# Fitting a nanobody to 4-carboxymuconolactone decarboxylase

The surface our nanobody covers is a patch of helices and loops on 4-carboxymuconolactone decarboxylase from Actinomycetota. Leucines and prolines lie among charged side chains there, next to a glutamate-rich tail.

Target sequence: MSDVAARGAAVRREVLGPDRADRPPEPFAEPFREWVLEAAWGRVWDRPGLDRRTRSCVTLAVLTALRCTDELEMHVEAALRNGVTPDEIAEVLLHTTVYAGAPAGNAAFAVASRVLSAQEERPA

Starting nanobody: QLQLVESGGGLVQAGGSMRLSCAASRNVKNYFMGWHRQAPGKQRELVAKIVESWTLYADSVKGRFTISRDNTKNTVYLQMNSLKVEDTAVYYCAAREIGEKDAYWGQGTQVTVSS

Backbone model:
Amino acid sequence: MSDVAARGAAVRREVLGPDRADRPPEPFAEPFREWVLEAAWGRVWDRPGLDRRTRSCVTLAVLTALRCTDELEMHVEAALRNGVTPDEIAEVLLHTTVYAGAPAGNAAFAVASRVLSAQEERPA
Amino acid sequence: QLQLVESGGGLVQAGGSMRLSCAASRNVKNYFMGWHRQAPGKQRELVAKIVESWTLYADSVKGRFTISRDNTKNTVYLQMNSLKVEDTAVYYCAAREIGEKDAYWGQGTQVTVSS
Repeated sequence: MSDVAARGAAVRREVLGPDRADRPPEPFAEPFREWVLEAAWGRVWDRPGLDRRTRSCVTLAVLTALRCTDELEMHVEAALRNGVTPDEIAEVLLHTTVYAGAPAGNAAFAVASRVLSAQEERPA
Repeated sequence: QLQLVESGGGLVQAGGSMRLSCAASRNVKNYFMGWHRQAPGKQRELVAKIVESWTLYADSVKGRFTISRDNTKNTVYLQMNSLKVEDTAVYYCAAREIGEKDAYWGQGTQVTVSS
């Protein structure tokens, strides 16, 4: 693993949390995971020019506009972890709806509502 | 290694009030905190949830129950007003760190509402 990819793994763990970060990728997706660790996390998310709270808000907006609902679910949790409040998440989604349209906003609010309202499961 | 201990349950008359407490063994600022309940013969249901200052309530308790937290005491509360017989259940505190999969649970506290 390159030094950039190793740094990227650490950044990803800070942003997403250890449970998601420490899971091994599907074997088929290992080359993609390595690329993402280096390119996204090591080279972009780790940059000092924009704080992680702001990067999370930008990420939510882009994922909403592109209708990437699986990634959006993960990044609603990540945004909360990085200090974006539920009220601020709603503001980001509303603002994005102005430019991406009501269907995208509706889908994004459904995802965020599911994350926020999730019932916890008791261990066996 | 988060431990959760509920207290405050017991017997109360319908129309009465009760406050449940959930003491956490460490800081829970970055956690979804919540109360669930399970009545005899029924499935466990979410009652109230809090993350930061944002709160969510089951429809059956809206306007009667209030969840709150005191991070300086690592404690979450459930204020239950205008209690009904159907609120009778074991109430469980649950905590899940934001971004993580698994939750921690307390042992539960019995709330019994008599008519």

Every structure here is computed, and every effect on binding is estimated from those models rather than measured. Residues are numbered sequentially along each chain, without an antibody numbering scheme. Substitutions are always in the binder, and each mutant is compared with the template, the best design so far.

## Lys49→Tyr, Gly99→Phe, Lys101→Asn

Lys49 in CDR2 hydrogen-bonds to the backbone of target Leu116 and Ala118. In CDR3, the backbones of Gly99 and Lys101 bond to target Glu77 and Asp19, respectively. What do two rings and an amide do here?

Prediction: The mutant is a far poorer predicted binder. It has no reliable placement, so contacts cannot tell us why.

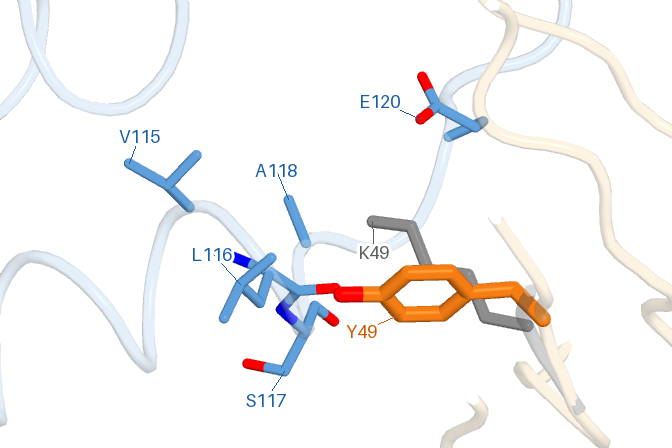
Lys49→Tyr laid onto the template's pose near target Leu116 and Ala118, with the old side chain gray, the new one orange and target residues blue. The close-ups each come from a single predicted structure, whose polar contacts are dashed; some don't hold up in repeat predictions, and the text doesn't count them.

## Val51→Ile, Gly99→Asn, Glu100→Gln

Val51 in CDR2 grazes target Pro86 and Leu116, Gly99 bonds to target Glu77, and Glu100 forms a salt bridge with target Arg81. How do these modest substitutions fare?

Prediction: The modelled interface deteriorates sharply. The binder's position becomes uncertain, and no one substitution can be blamed.

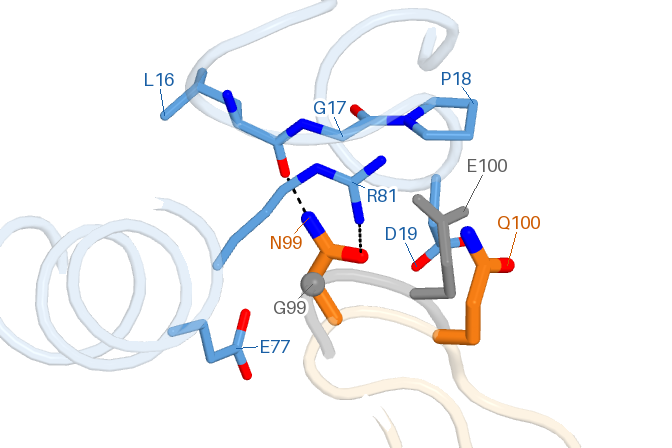
Gly99→Asn and Glu100→Gln near target Asp19, Glu77 and Arg81.

## Ala94→Val, Glu100→Gln, Lys101→Arg

Ala94 in CDR3 scarcely reaches target Glu120. Glu100 pairs with target Arg81 but lies near the negative target Asp19, which Lys101 also touches. What follows from removing the acid and enlarging the other two?

Prediction: This mutant comes out ahead and becomes the template. Val94 rests against target Glu120, while Gln100 and Arg101 keep the hydrogen bonds to target Asp19. Added packing and less repulsion from that aspartate may outweigh the lost salt bridge, though the contributions cannot be separated.

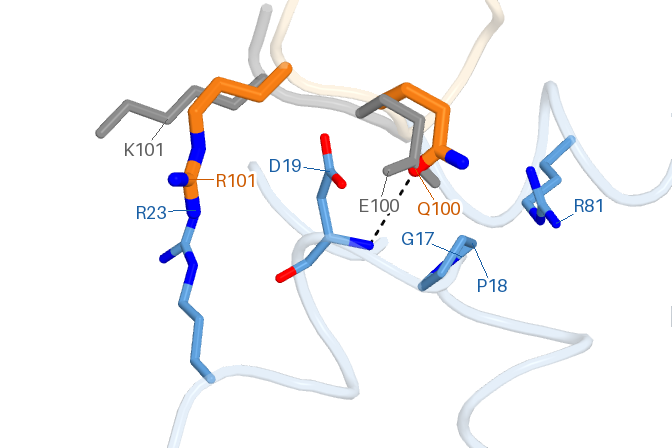
Glu100→Gln and Lys101→Arg near target Asp19, Arg23 and Arg81.

## Leu56→Ile, Arg96→His, Ile98→Val

Leu56 in CDR2 touches target Ser117. In CDR3, Arg96 bridges target Glu77 and Glu120, and Ile98 lies against target Leu80 and Arg81. How do related side chains compare?

Prediction: Predicted affinity is much lower, and no dependable complex emerges. Histidine, shorter and mostly neutral, probably cannot replace arginine's salt bridges, but it is not tested alone.

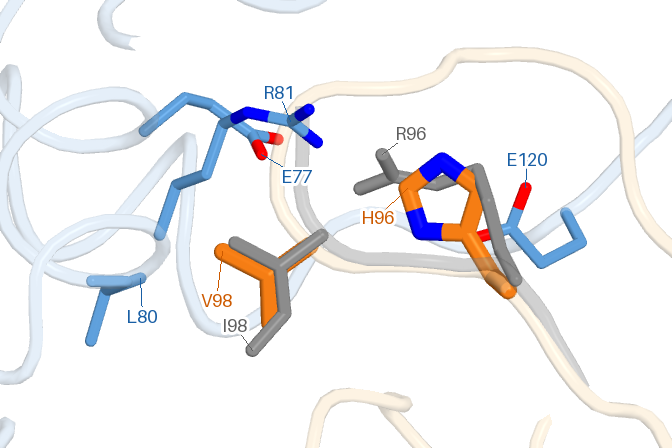
Ile98→Val and Arg96→His on the template's pose, near target Glu77, Arg81 and Glu120.

## Val51→Tyr, Glu52→Tyr, Trp54→Thr

In CDR2, Glu52 touches target Thr85 and Pro86. Trp54 covers target Pro86 and Leu116, which Val51 only brushes. What if the loop's aromatic bulk is redistributed?

Prediction: The mutant falls far behind, without a convincing docking position. Lost tryptophan packing or crowding by a new ring could be responsible.

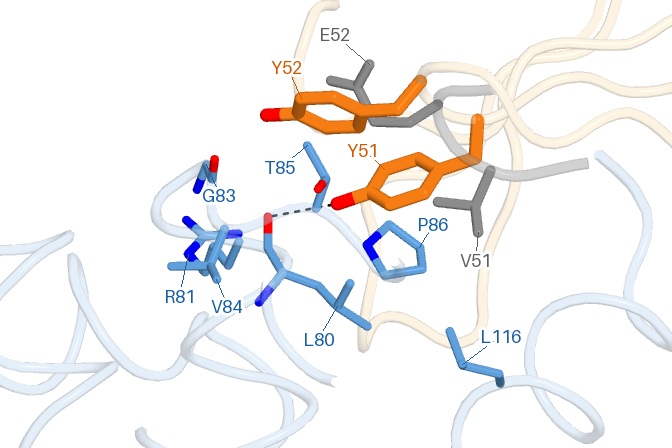
Glu52→Tyr and Val51→Tyr near target Leu80, Thr85 and Pro86.

## Trp54→Arg, Ile98→Gln, Asp102→His

Trp54 rests on target Pro86 and Leu116, and Ile98 on target Leu80 and Arg81. Asp102 in CDR3 hardly meets target Asp19. How does this surface receive polar replacements?

Prediction: We get a much poorer predicted binder, whose placement is unresolved. A plausible cost is the loss of nonpolar cover for the target's leucines.

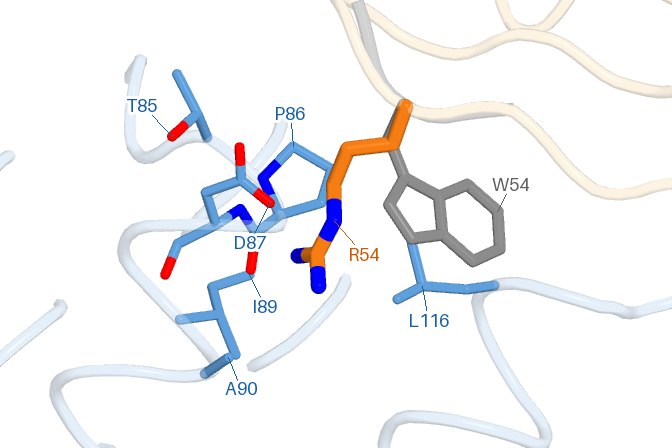
Trp54→Arg on the template's pose, near target Pro86 and Leu116.

## Val51→Trp, Arg96→Lys

Val51 sits lightly by target Pro86 and Leu116, while Arg96 pairs with target Glu77 and Glu120. What happens with more bulk and the same charge?

Prediction: The modelled interface deteriorates greatly. The binder shifts, with Trp51 on target Leu80 and Lys96 bonding to the backbone of target Arg114, Val115 and Ser117. Either the large ring displaces the binder or lysine cannot span the glutamates as arginine does, or perhaps both.

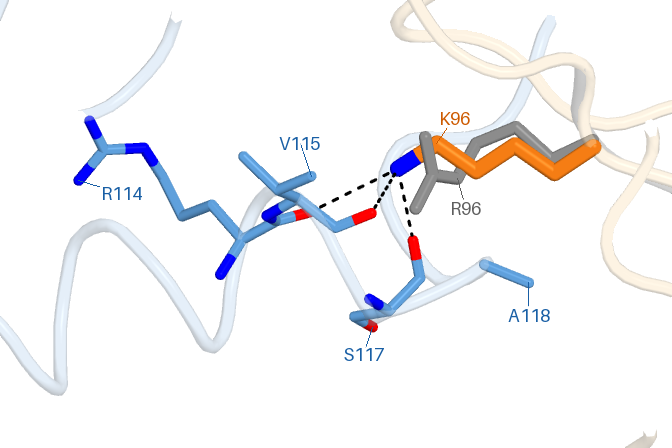
Arg96→Lys near target Arg114, Val115 and Ser117, with the old binder laid onto the new pose.

## Glu52→Tyr

Glu52 lies against target Thr85 and Pro86. What does tyrosine do here by itself?

Prediction: Predicted affinity is higher, and Tyr52 joins the template. It keeps contact with target Thr85 and hydrogen-bonds to the backbone of target Leu80, while Val51 settles onto target Pro86. A ring with a polar tip seems to suit this uncharged patch. Notice that the earlier triple mutant hid this benefit.

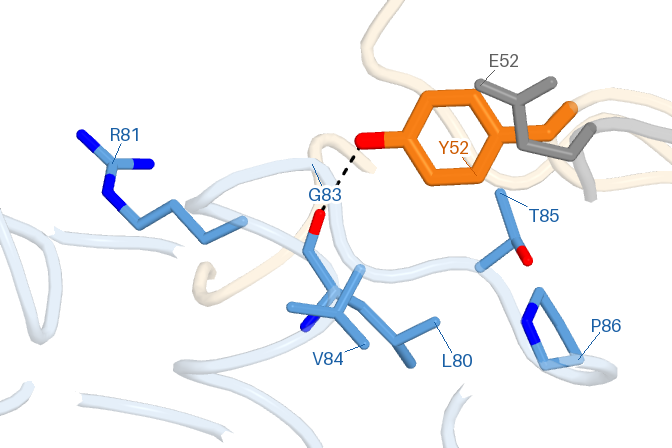
Glu52→Tyr near target Leu80, Thr85 and Pro86.

## Ile98→Pro, Asp102→Pro

Ile98 contacts target Leu80 and Arg81, bonding to the latter through its own backbone. Asp102 skims target Asp19. What do two prolines do to CDR3?

Prediction: The mutant is a better predicted binder, and both prolines enter the template. Pro98 preserves isoleucine's contacts and Pro102 meets target Pro123, although Gln100 lets go of target Asp19. Proline restricts the backbone, so one or both may hold the loop in a suitable shape.

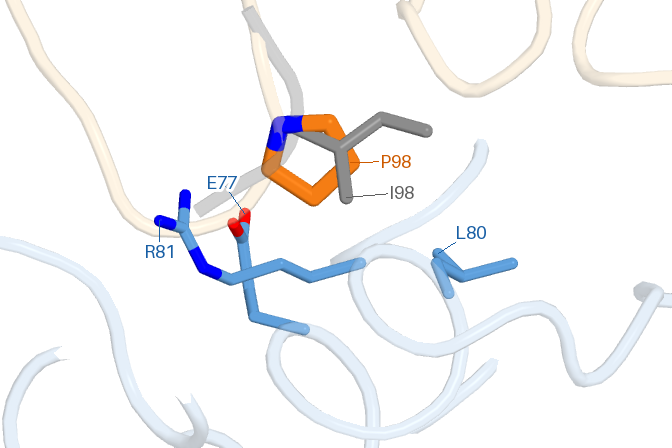
Ile98→Pro near target Glu77, Leu80 and Arg81.

## Asn30→Leu, Tyr52→Phe, Ala103→Leu

Asn30 in CDR1 now bonds to the backbone of target Arg81, as Tyr52 does to that of target Leu80. Ala103 in CDR3 touches target Glu120. What does a greasier set achieve?

Prediction: It comes out far behind. Phe52 and Leu103 retain the packing, but Leu30 makes only glancing contact. The hydrogen bonds from positions 30 and 52 vanish, which may account for some of the loss.

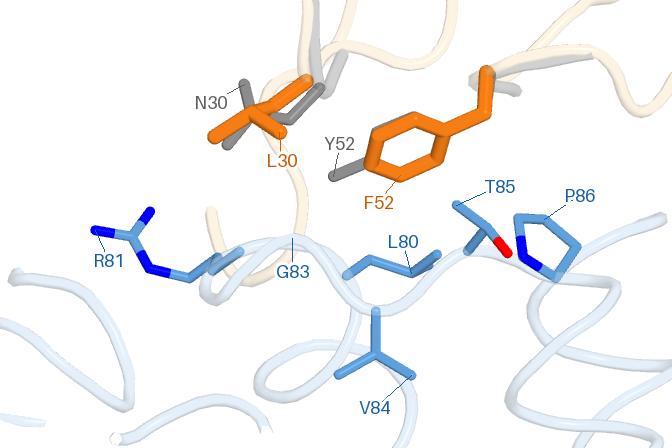
Tyr52→Phe and Asn30→Leu near target Leu80, Arg81 and Gly83.

## Tyr52→Leu

Besides making its hydrogen bond, Tyr52 spreads over target Leu80, Gly83, Thr85 and Pro86. How does leucine compare?

Prediction: Predicted affinity is lower. Leu52 reaches only target Thr85 and makes no hydrogen bond, suggesting that this site rewards tyrosine's breadth and hydroxyl beyond simple hydrophobicity.

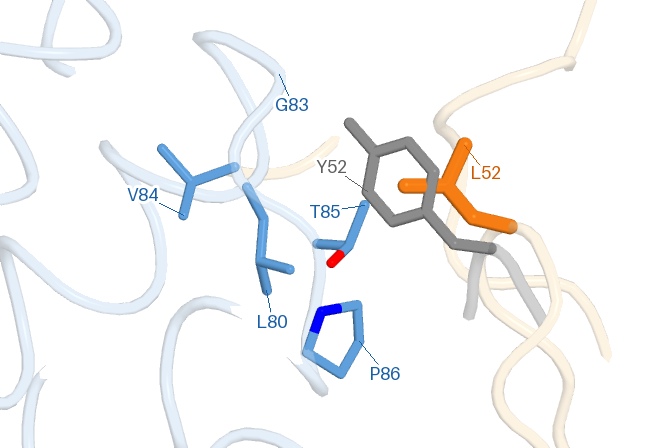
Tyr52→Leu near target Leu80, Thr85 and Pro86.

## Lys49→Arg, Val94→Thr, Pro98→Asn

Lys49 bonds to the backbone of target Leu116 and Ala118, Val94 contacts target Glu120, and Pro98 sits on target Leu80 and Arg81. What comes of more hydrogen-bonding groups?

Prediction: The modelled interface deteriorates markedly. Arg49 adds a salt bridge to target Glu120 and Asn98 a bond to the backbone of target Leu80, but Thr94, Val51 and Tyr52 lose packing. The new polar contacts apparently do not compensate.

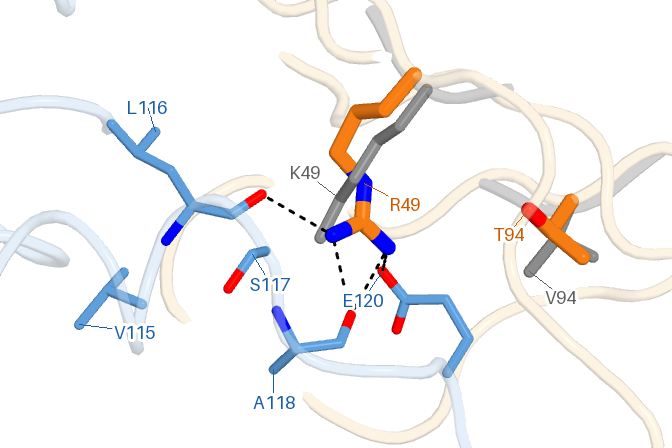
Lys49→Arg and Val94→Thr near target Leu116, Ala118 and Glu120.

## Lys49→Met, Arg96→Phe, Glu97→Ala

Lys49 bonds to the target backbone, Arg96 pairs with target Glu77 and Glu120, and Glu97 with target Arg81. What if all three lose their charge?

Prediction: Predicted affinity drops steeply, and no trustworthy arrangement appears. The likely reason is that these nonpolar side chains can form neither the salt bridges nor the hydrogen bonds.

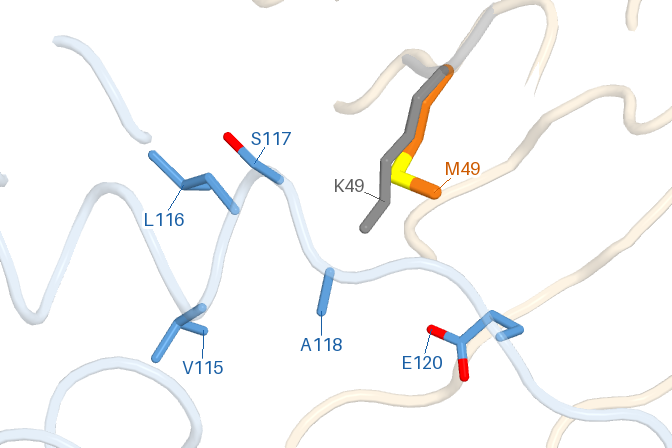
Lys49→Met on the template's pose, near target Leu116 and Ala118.

## Tyr52→Phe, Trp54→Phe

Both rings touch target Pro86, with Tyr52 also bonding to target Leu80 and Trp54 covering target Leu116. Are aromatic residues interchangeable here?

Prediction: This is a far poorer predicted binder. Phe52 now lies on target Pro86 and Asp87, and Phe54 finds no consistent partner. The hydroxyl and the larger ring may both matter.

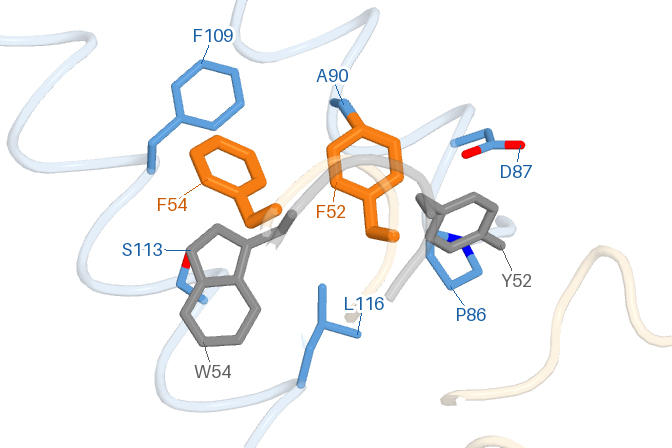
Tyr52→Phe and Trp54→Phe near target Pro86, Asp87 and Leu116, with the old binder laid onto the new pose.

## Asn30→Thr

Asn30 hydrogen-bonds to the backbone of target Arg81. What does a shorter polar side chain change?

Prediction: Predicted affinity is essentially unchanged, and the template keeps Asn30. Thr30 loses the bond and only brushes target Leu80 and Arg81, while binder Phe32 gains contact with target Val115. The bond seems either minor or easily offset.

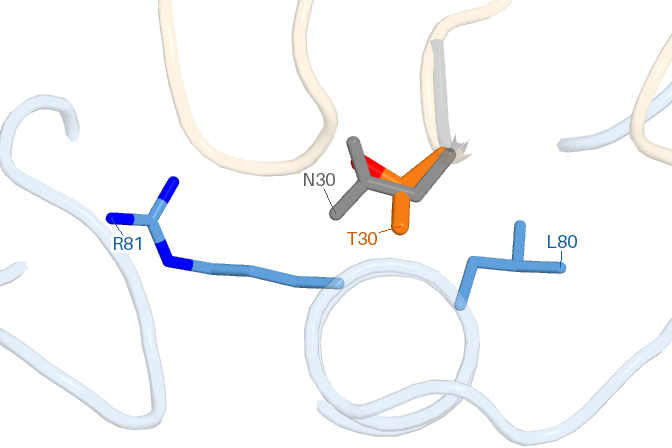
Asn30→Thr near target Leu80 and Arg81.

## Pro98→Asn

Pro98 nestles against target Leu80 and Arg81. How does asparagine fare there with no other substitution?

Prediction: The mutant lands far behind and cannot be placed with confidence. Since both isoleucine and proline serve here, the loss of nonpolar character is a likelier cause than flexibility alone.

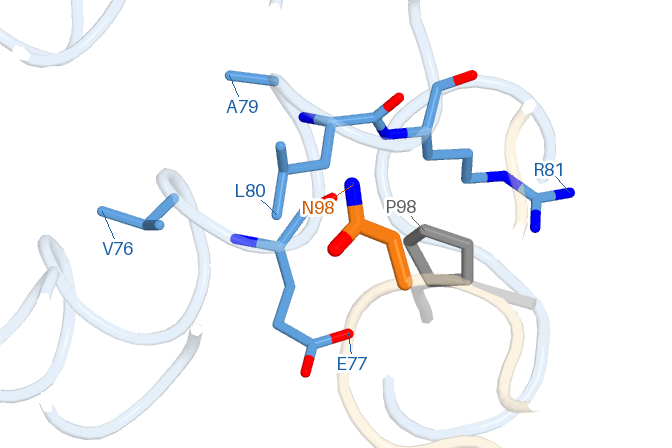
Pro98→Asn on the template's pose, near target Leu80 and Arg81.

## Lys49→Glu, Gly99→His

Lys49 donates hydrogen bonds to the backbone of target Leu116 and Ala118, and the backbone of Gly99 bonds to target Asp19 and Glu77. What follows a charge reversal and an added ring?

Prediction: Predicted affinity is far lower, with no well-defined complex. Glutamate cannot donate those bonds and histidine may crowd the loop, so either could be the cause.

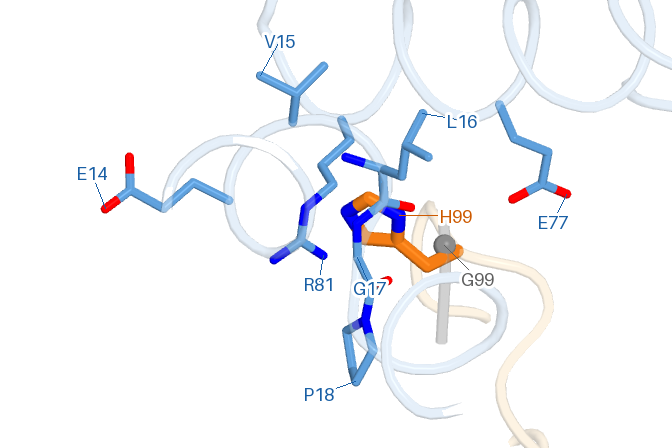
Gly99→His on the template's pose, near target Leu16, Glu77 and Arg81.

## Val51→His, Gly99→Leu

Val51 contacts target Pro86 and Leu116, while Gly99 links target Asp19 and Glu77. What do larger side chains bring?

Prediction: The modelled interface deteriorates severely. His51 touches target Leu80 and Pro86, and Leu99 reaches target Leu16, Glu77 and Ala78. Yet Leu99 lacks the bond to target Asp19, and Tyr52 loses its hold on target Leu80. The added bulk probably disturbs the existing fit.

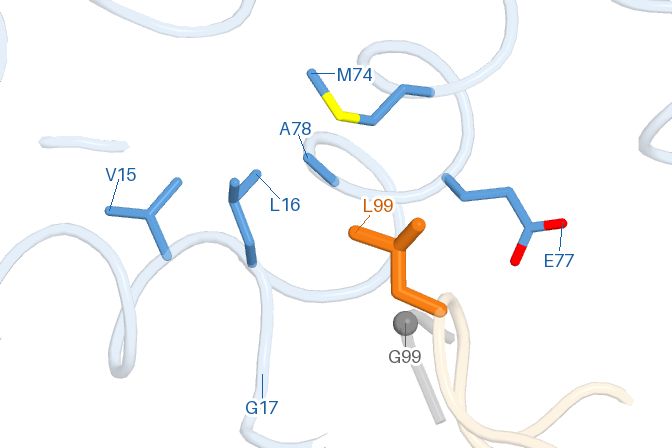
Gly99→Leu near target Leu16, Glu77 and Ala78.

## What does this target want from a binder?

The best design carries Glu52→Tyr, Ala94→Val, Ile98→Pro, Glu100→Gln, Lys101→Arg and Asp102→Pro. It is a far better predicted binder than the starting nanobody, and its interface is modelled with confidence.

Final nanobody: QLQLVESGGGLVQAGGSMRLSCAASRNVKNYFMGWHRQAPGKQRELVAKIVYSWTLYADSVKGRFTISRDNTKNTVYLQMNSLKVEDTAVYYCVAREPGQRPAYWGQGTQVTVSS

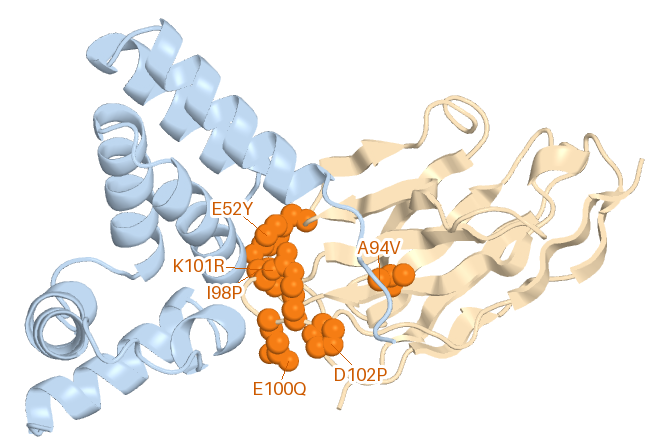
The final complex, with the target pale blue, the binder pale orange and side chains that differ from the start as orange spheres.

In CDR2, the predictions favor tyrosine at 52, whose ring covers target Leu80, Gly83, Thr85 and Pro86 while its hydroxyl bonds to the target backbone. This is the only gain traced to a single substitution. Beside it, they favor compact Val51 and broad Trp54 over target Pro86 and Leu116, with Lys49 bonding to the backbone of target Leu116 and Ala118.

In CDR3, they favor complementary charges: Arg96 with target Glu77 and Glu120, Glu97 with target Arg81, and Arg101 with target Asp19 and Glu77. They also favor nonpolar proline at 98 and glycine at 99, whose backbone approaches the target closely. Binder Val94, Pro102, Ala103 and framework Trp105 supply packing along the target's tail.

The predictions argue against asparagine at 98 and leucine at 52, each tested alone. Less directly, because the substitutions come in groups, they discourage enlarging 51 or 99, replacing Lys49, Trp54 or Arg96, and removing the hydroxyl of Tyr52. Position 30 tolerates threonine. Overall, they favor new contacts that leave the central packing and salt bridges in place.